The starting design was a 68-residue minibinder that sat with its first two helices against strands and loops of a bacterial deoxyuridine 5'-triphosphate nucleotidohydrolase. All structures and binding outcomes here were computed predictions, not measurements.

Target sequence: MNKVKIRVLKKDGLNLPKYGTELSAGADIYSYNKEPIELKVGETKLIPTGLQLDIPDGYEIQLRPRSGLALKNQLTMLNTPATIDADYKGEIGVILTNLGKETFTVEPGMRIAQMVLNRVEQITWEITDNIGESNRGTNGFGSTGTK

Starting binder: GRFSYANQQLEVLARAARSADELVENAALLFKRMRLDGGTLEQFRKMLSEYSSDPEVRRRIEERIRAQ

In silico complex, binder last:
Amino acid sequence: MNKVKIRVLKKDGLNLPKYGTELSAGADIYSYNKEPIELKVGETKLIPTGLQLDIPDGYEIQLRPRSGLALKNQLTMLNTPATIDADYKGEIGVILTNLGKETFTVEPGMRIAQMVLNRVEQITWEITDNIGESNRGTNGFGSTGTK
Amino acid sequence: GRFSYANQQLEVLARAARSADELVENAALLFKRMRLDGGTLEQFRKMLSEYSSDPEVRRRIEERIRAQ
Repeated sequence: MNKVKIRVLKKDGLNLPKYGTELSAGADIYSYNKEPIELKVGETKLIPTGLQLDIPDGYEIQLRPRSGLALKNQLTMLNTPATIDADYKGEIGVILTNLGKETFTVEPGMRIAQMVLNRVEQITWEITDNIGESNRGTNGFGSTGTK
Repeated sequence: GRFSYANQQLEVLARAARSADELVENAALLFKRMRLDGGTLEQFRKMLSEYSSDPEVRRRIEERIRAQ
């Protein structure tokens, strides 16, 4: 797996995202709050991460829920996957929603989301009068039923 | 636009809010992040007006921002 260097703004007590294994697609993101944040049933809150990044041209970062929090606490992120463009220099925030049955508390330094670094391309458009054919498109009904 | 990420987050937070207090807290925190990205209060006011019709809620958000 290739690695890409990303500069992060120095801050006191910042926990950098961590990959669980050498093959993990996502790195766990830690909350950056001084005090516990209560998330009542049905509530949606913006949770700080402290992360301000220099994302290289040609890349994005996506924010995704942690599967453990989704399974055990029924937390979600309403805007997942949240695309963070390379020219965004502000602090990354995590929007959590509590769909569970009990108040959830975000303790300082808790793992609250994951980030995935992706290489991205932009589309340039070429307009055409015809779309290419595929083996599935033209033969899907006739070829499977007769032989 | 330049602040499309902040605008998307504000829309999500405003539509998901179950109380005025929830929106006031979240919106003020969002502006703090937008300011770090070079956003101005005037730009944020324009964005906020798209998602909050209550002048008292908007006033409370600005008060919270000034207290940051």

On the binder's first helix, Y5 rested against target I84 and Y88, while Q9, V12 and L13 gathered around target I95. On the second, N26 hydrogen-bonded to the target backbone at T44 and L46, and R33 formed a salt bridge with target E91. Each variant was made from the baseline, meaning the best design up to that point, and every replacement was in the binder.

## Variant 1: position 52

S to V at position 52 — predicted effect: neutral for binding. Neither side chain made lasting target contact from this loop. Elsewhere, binder Q8 gained a hydrogen bond to target N79, while binder D37 lost its bond to target K89. The serine stayed.

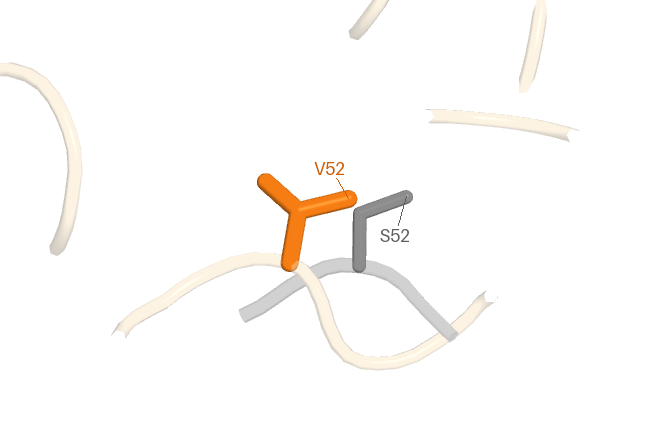
S to V at position 52, with the old side chain gray and the new one orange; target residues, blue in these close-ups, are too distant to appear here. Each close-up shows one of several predicted models, with close polar atoms joined by dashes; the discussion ignores those that don't recur across predictions.

## Variant 2: positions 9 and 18

Checked in silico, Q to H at position 9 with R to N at position 18 looked like a downgrade. Q9 had touched target I95, and R18 had hydrogen-bonded to the backbone of target G42. No reliable pose emerged, so neither replacement could be singled out.

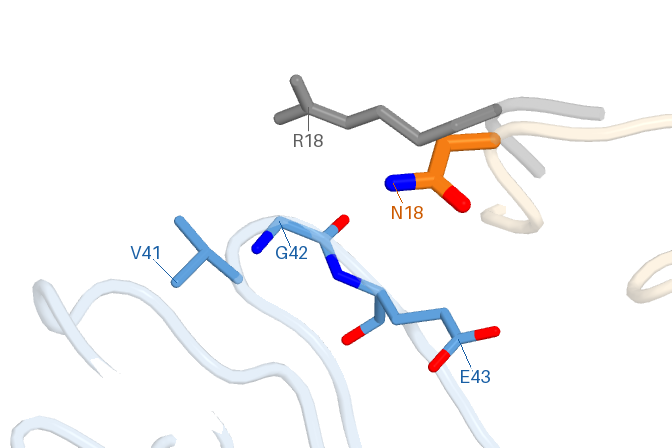
R to N at position 18, overlaid on the earlier pose beside target V41, G42 and E43.

## Variant 3: positions 5 and 26

With Y to R at position 5 and N to H at position 26 in place, the binder was predicted to underperform the baseline. Its placement was uncertain. Trading an aromatic ring for a charge beside target I84 and Y88 could have hurt, as could disturbing N26's bonds to the target backbone.

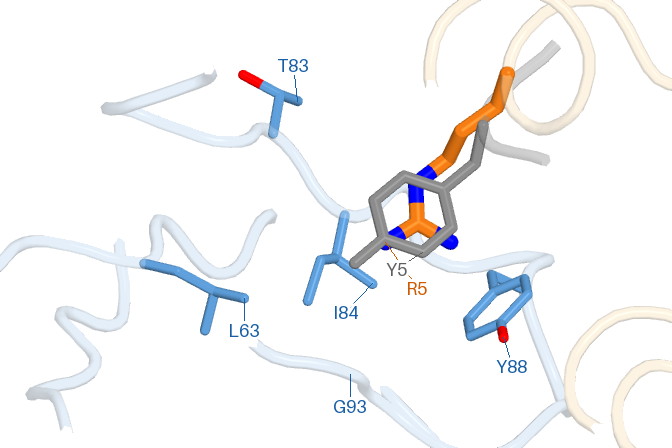
Y to R at position 5, overlaid on the earlier pose near target I84, Y88 and G93.

## Variant 4: position 36

L to V at position 36 — predicted effect: unfavorable for binding. This loop leucine had only grazed target Q52 and K89 through E91, and the valine variant had no dependable pose. Such light contacts did not explain the loss.

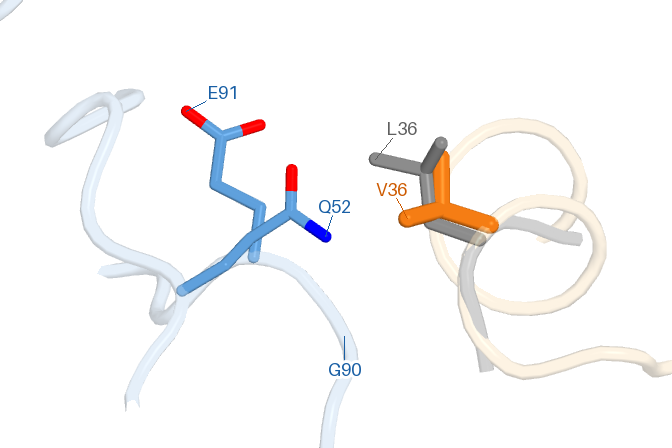
L to V at position 36, with target Q52, G90 and E91.

## Variant 5: positions 8 and 26

Modelling Q to L at position 8 with N to W at position 26 suggested a downgrade. Q8 had lacked a steady partner, whereas N26 had lain against target T44 through L46. Tryptophan's bulk was the likelier problem, but the pose was unresolved and the replacements came together.

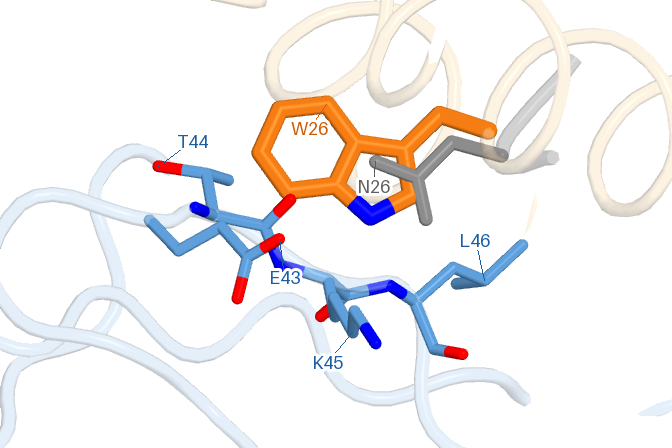
N to W at position 26, overlaid on the earlier pose along target E43 through L46.

## Variant 6: position 22

With E to R at position 22, predicted binding fell below the baseline. E22, on the second helix, had sat against the likewise negative target E43, so reversing its charge might have been expected to help. The variant could not be placed reliably, and simple charge matching did not account for the result.

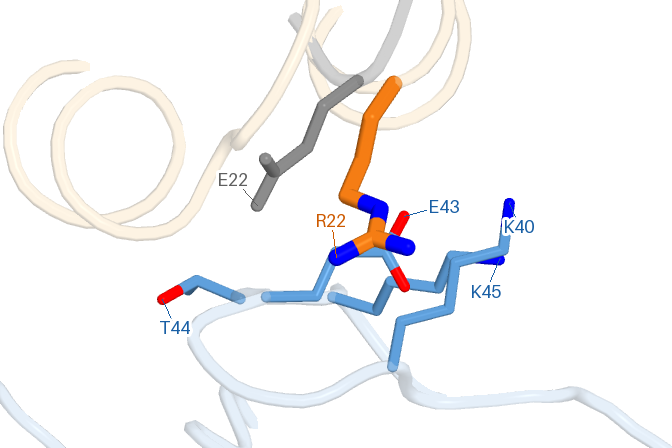
E to R at position 22, overlaid on the earlier pose near target K40, E43 and K45.

## Variant 7: position 26

N to Y at position 26 — computed effect: unfavorable for binding. No trustworthy pose remained, and this time position 26 had changed alone. Asparagine's compact amide can both donate and accept hydrogen bonds, which probably suited the target backbone at T44 and L46 better than a ring did.

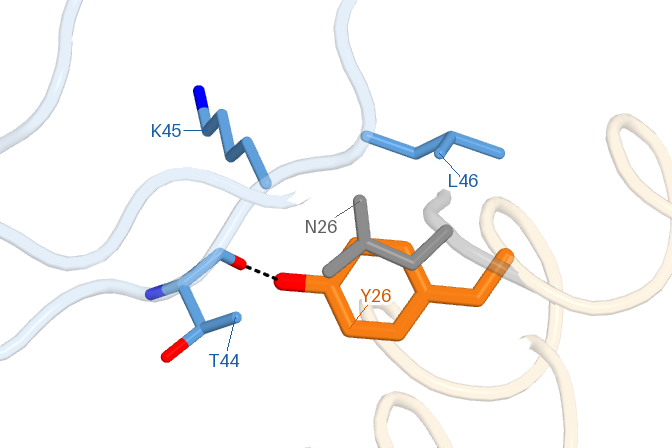
N to Y at position 26, with target T44, K45 and L46.

## Variant 8: position 33

Checked in silico, R to L at position 33 looked like a large upgrade. Arginine had reached from the second helix to target L46, P48 and E91. Leucine gave up the P48 contact and the E91 salt bridge but still nestled against L46 and E91.

Nearby, binder E25 gained a salt bridge to target K45, binder L29 met target L46, and binder L36 settled against target Q52. A shorter, nonpolar side chain plausibly let the helix seat better around the target's leucine. This became the baseline.

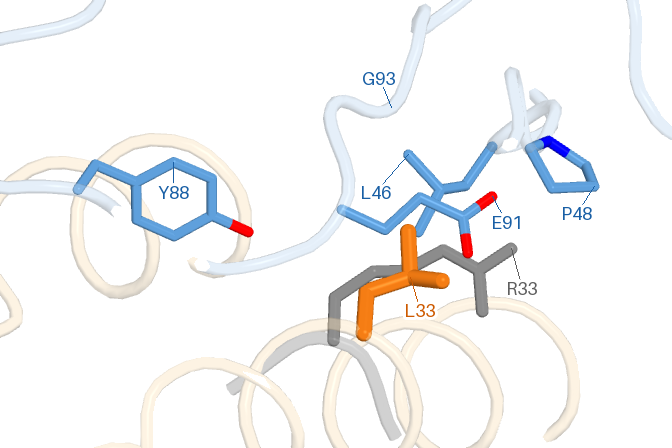
R to L at position 33, with target L46, P48, Y88 and E91.

## Variant 9: positions 12 and 36

With V to L at position 12 and L to T at position 36, the binder was predicted to match the baseline. L12 kept target L78 and I95 and also reached N79, while T36 added hydrogen bonds to target Q52 and E91. However, binder Y5 and Q9 lost the bonds they made to the backbone of target G93 in the baseline. Gains and losses may have cancelled, and neither replacement was kept.

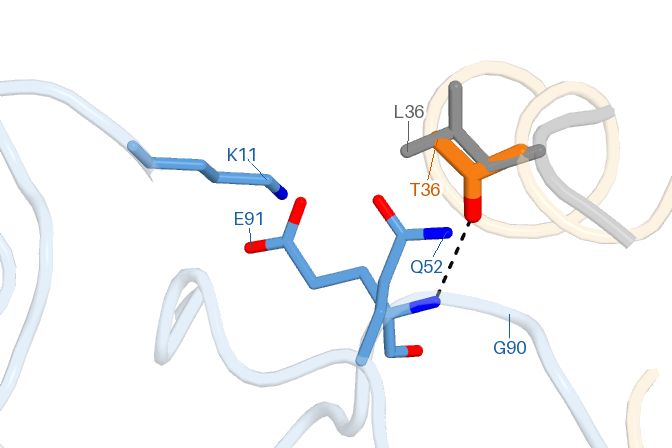
L to T at position 36, with target K11, Q52, G90 and E91.

## Variant 10: position 5

Y to F at position 5 — predicted effect: unfavorable for binding. The ring still lay against target I84 and Y88 and also touched T83, but without a hydroxyl it could not bond to the backbone of target G93. Packing alone apparently did not make up for that bond.

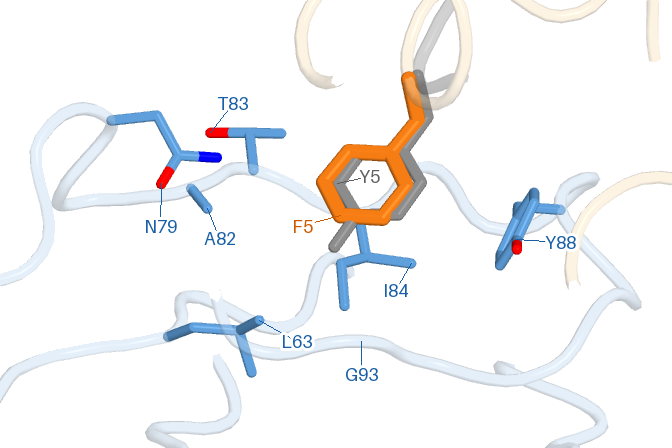
Y to F at position 5, with target T83, I84, Y88 and G93.

## Variant 11: position 5

In the model, Y to I at position 5 looked like a major downgrade. Isoleucine contacted target I84, D85 and Y88, but neither it nor binder Q9 bonded to target G93. The steeper drop than with phenylalanine suggested that the ring's shape and reach mattered as well as the hydroxyl.

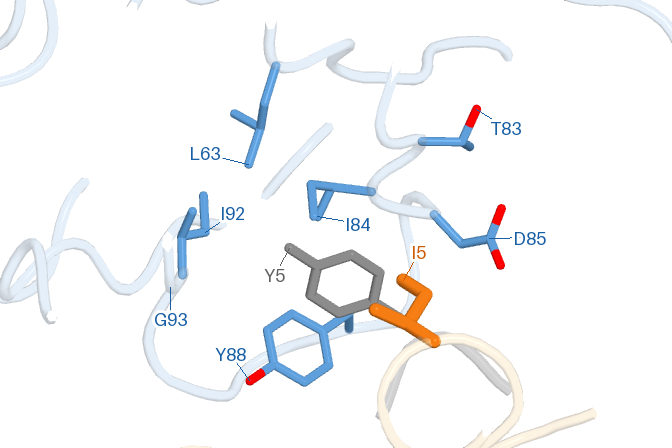
Y to I at position 5, with target I84, D85, Y88 and G93.

## Variant 12: positions 22 and 26

With E to V at position 22 and N to L at position 26, the binder was predicted to fall far short of the baseline. No clear pose emerged. Valine removed a like charge beside target E43, while leucine, though close to asparagine in size, had no amide to offer the target backbone. That fitted the earlier losses at position 26, although position 22 could have contributed.

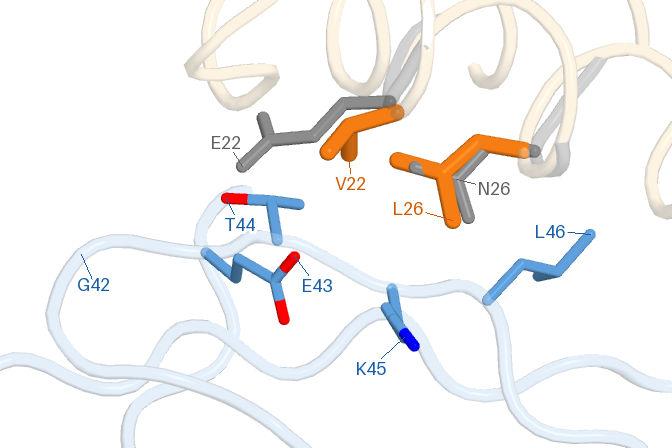
E to V at position 22 and N to L at position 26, overlaid on the earlier pose along target G42 through L46.

## Variant 13: positions 5 and 25

Y to T at position 5 with E to Q at position 25 — predicted effect: strongly unfavorable for binding. Threonine was probably too short to stand in for tyrosine, and neutral glutamine could not keep the salt bridge to target K45. The pose was uncertain, as was each replacement's share of the loss.

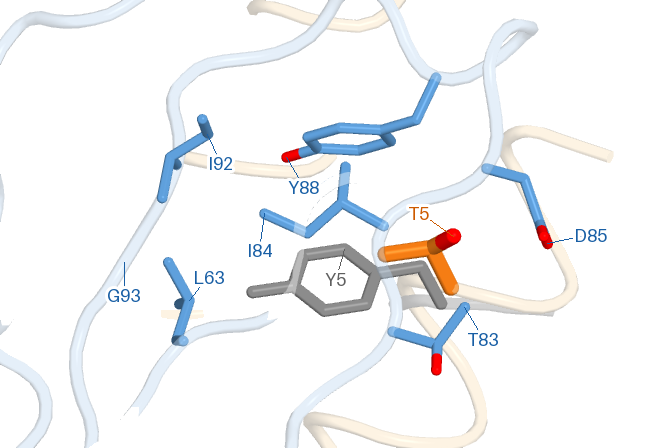
Y to T at position 5, overlaid on the earlier pose near target I84, Y88 and G93.

## Variant 14: position 13

Checked in silico, L to S at position 13 looked like a severe downgrade. In the baseline, this first-helix leucine had spanned target L46 and I95. Small, polar serine likely left that hydrophobic patch poorly covered, though there was no reliable pose to confirm it.

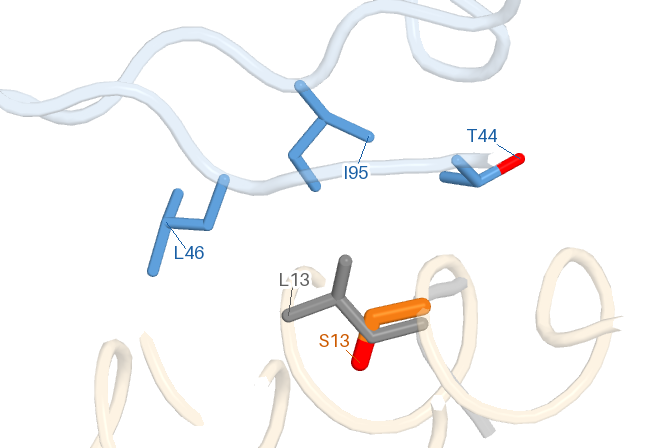
L to S at position 13, overlaid on the earlier pose beside target T44, L46 and I95.

## Variant 15: positions 18 and 37

With R to A at position 18 and D to S at position 37, predicted binding trailed the baseline by a wide margin. A18 lost the hydrogen bond to target G42 and hardly reached it. S37 still touched target K89 but lost the bond to its backbone, along with contact with target Y88 and G90. Binder E25's salt bridge also disappeared, so the cost may have been spread across the interface.

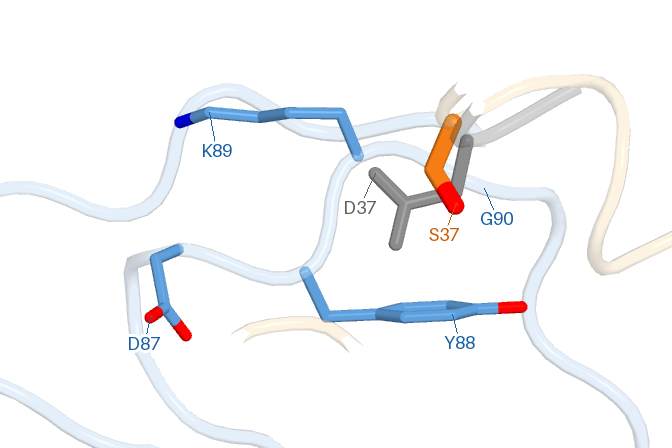
D to S at position 37, with target D87 through G90.

## Variant 16: position 37

D to S at position 37 alone — computed effect: unfavorable for binding. Serine again kept only target K89, and a new backbone bond between binder L33 and target E91 evidently did not compensate. The loss was smaller than in variant 15, implying that removing R18 had carried its own cost.

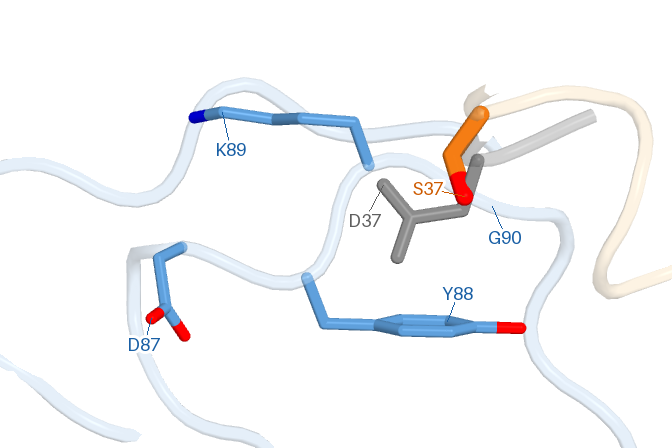
D to S at position 37, beside target D87, Y88, K89 and G90.

## Variant 17: positions 1 and 35

Modelling G to S at position 1 with R to P at position 35 suggested an upgrade. Neither original residue had held a steady contact. P35 now lay against target Y88 and G90, while S1 only brushed target D85 and D87. Binder R2 and Q8 gained hydrogen bonds to target D87 and N79, respectively.

In exchange, binder L36 left target Q52, and binder D37 lost its contact with target Y88 and its bond to K89. Proline may have stiffened the loop while offering a nonpolar ring to the target's tyrosine, but its effect was not isolated. Both replacements entered the baseline.

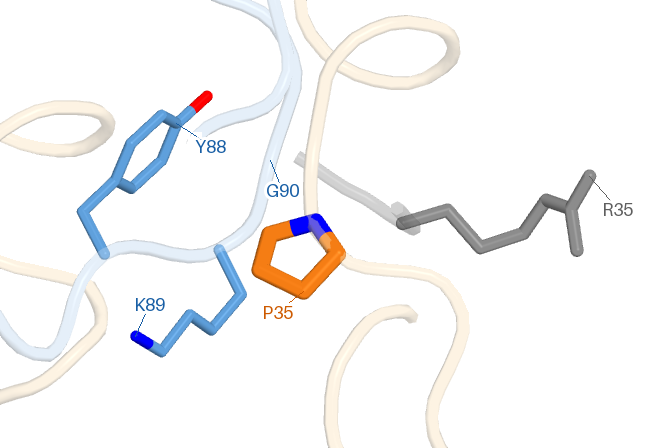
R to P at position 35, with the old binder overlaid on the new pose beside target Y88, K89 and G90.

## Variant 18: positions 5 and 11

With Y to F at position 5 and E to K at position 11, the binder was predicted to underperform the baseline badly. No dependable pose emerged. Phenylalanine again removed the hydroxyl that bonded to target G93, while E11 had had no regular target partner. The larger drop than in variant 10 could have reflected the charge reversal or the changed baseline.

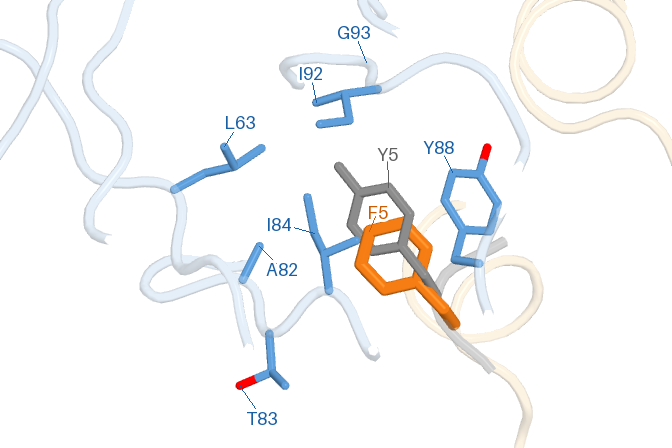
Y to F at position 5, overlaid on the earlier pose near target I84, Y88 and G93.

## Variant 19: position 52

S to V at position 52 — predicted effect: neutral for binding. As in the starting design, neither side chain engaged the target, and the baseline stood.

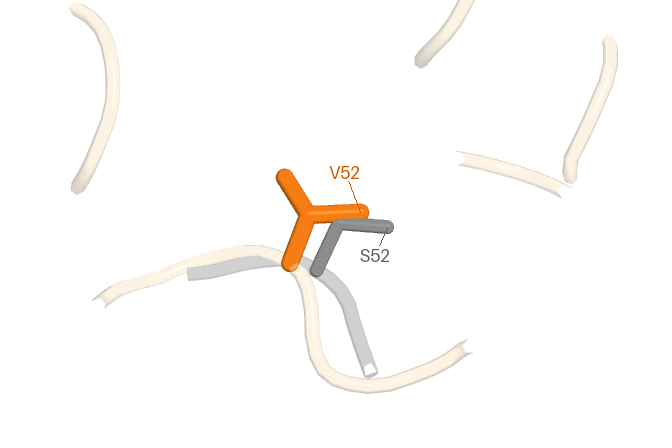
S to V at position 52, with no target residue near enough to draw.

## What the predictions favored

The best design overall was variant 17, with far better predicted binding than the start and a confidently modelled interface. It carried G to S at position 1, R to L at position 33 and R to P at position 35.

Final binder: SRFSYANQQLEVLARAARSADELVENAALLFKLMPLDGGTLEQFRKMLSEYSSDPEVRRRIEERIRAQ

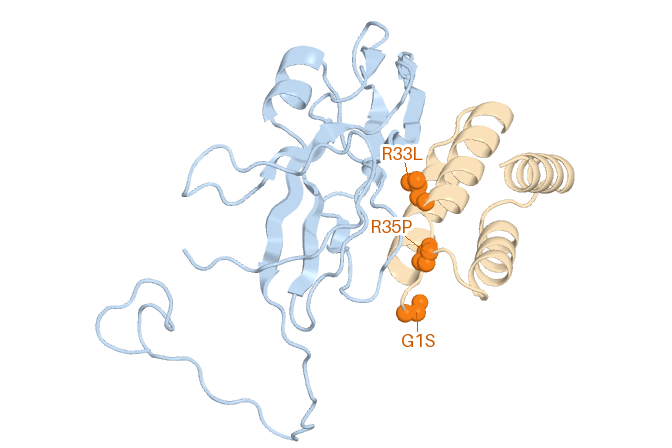
The final complex, with the target pale blue, the binder pale orange and the side chains that differ from the start as orange spheres.

The predictions favored hydrophobic cover over target L46, L78 and I95, supplied by binder V12, L13, L29, L30 and L33. The evidence was clearest for leucine at position 13 and at position 33, where it beat a salt-bridging arginine. Around that patch they favored side chains that bonded to the target backbone: tyrosine at position 5, with both ring and hydroxyl, asparagine at position 26, and probably arginine at position 18. Proline at position 35 and serine at position 1 were favored as a pair.

The things to avoid were a small polar residue at position 13, rings or leucine at position 26, and any of the tested substitutes for Y5. Arginine at position 22, valine at position 36 and serine at position 37 also lowered predicted binding in the designs where they were tried.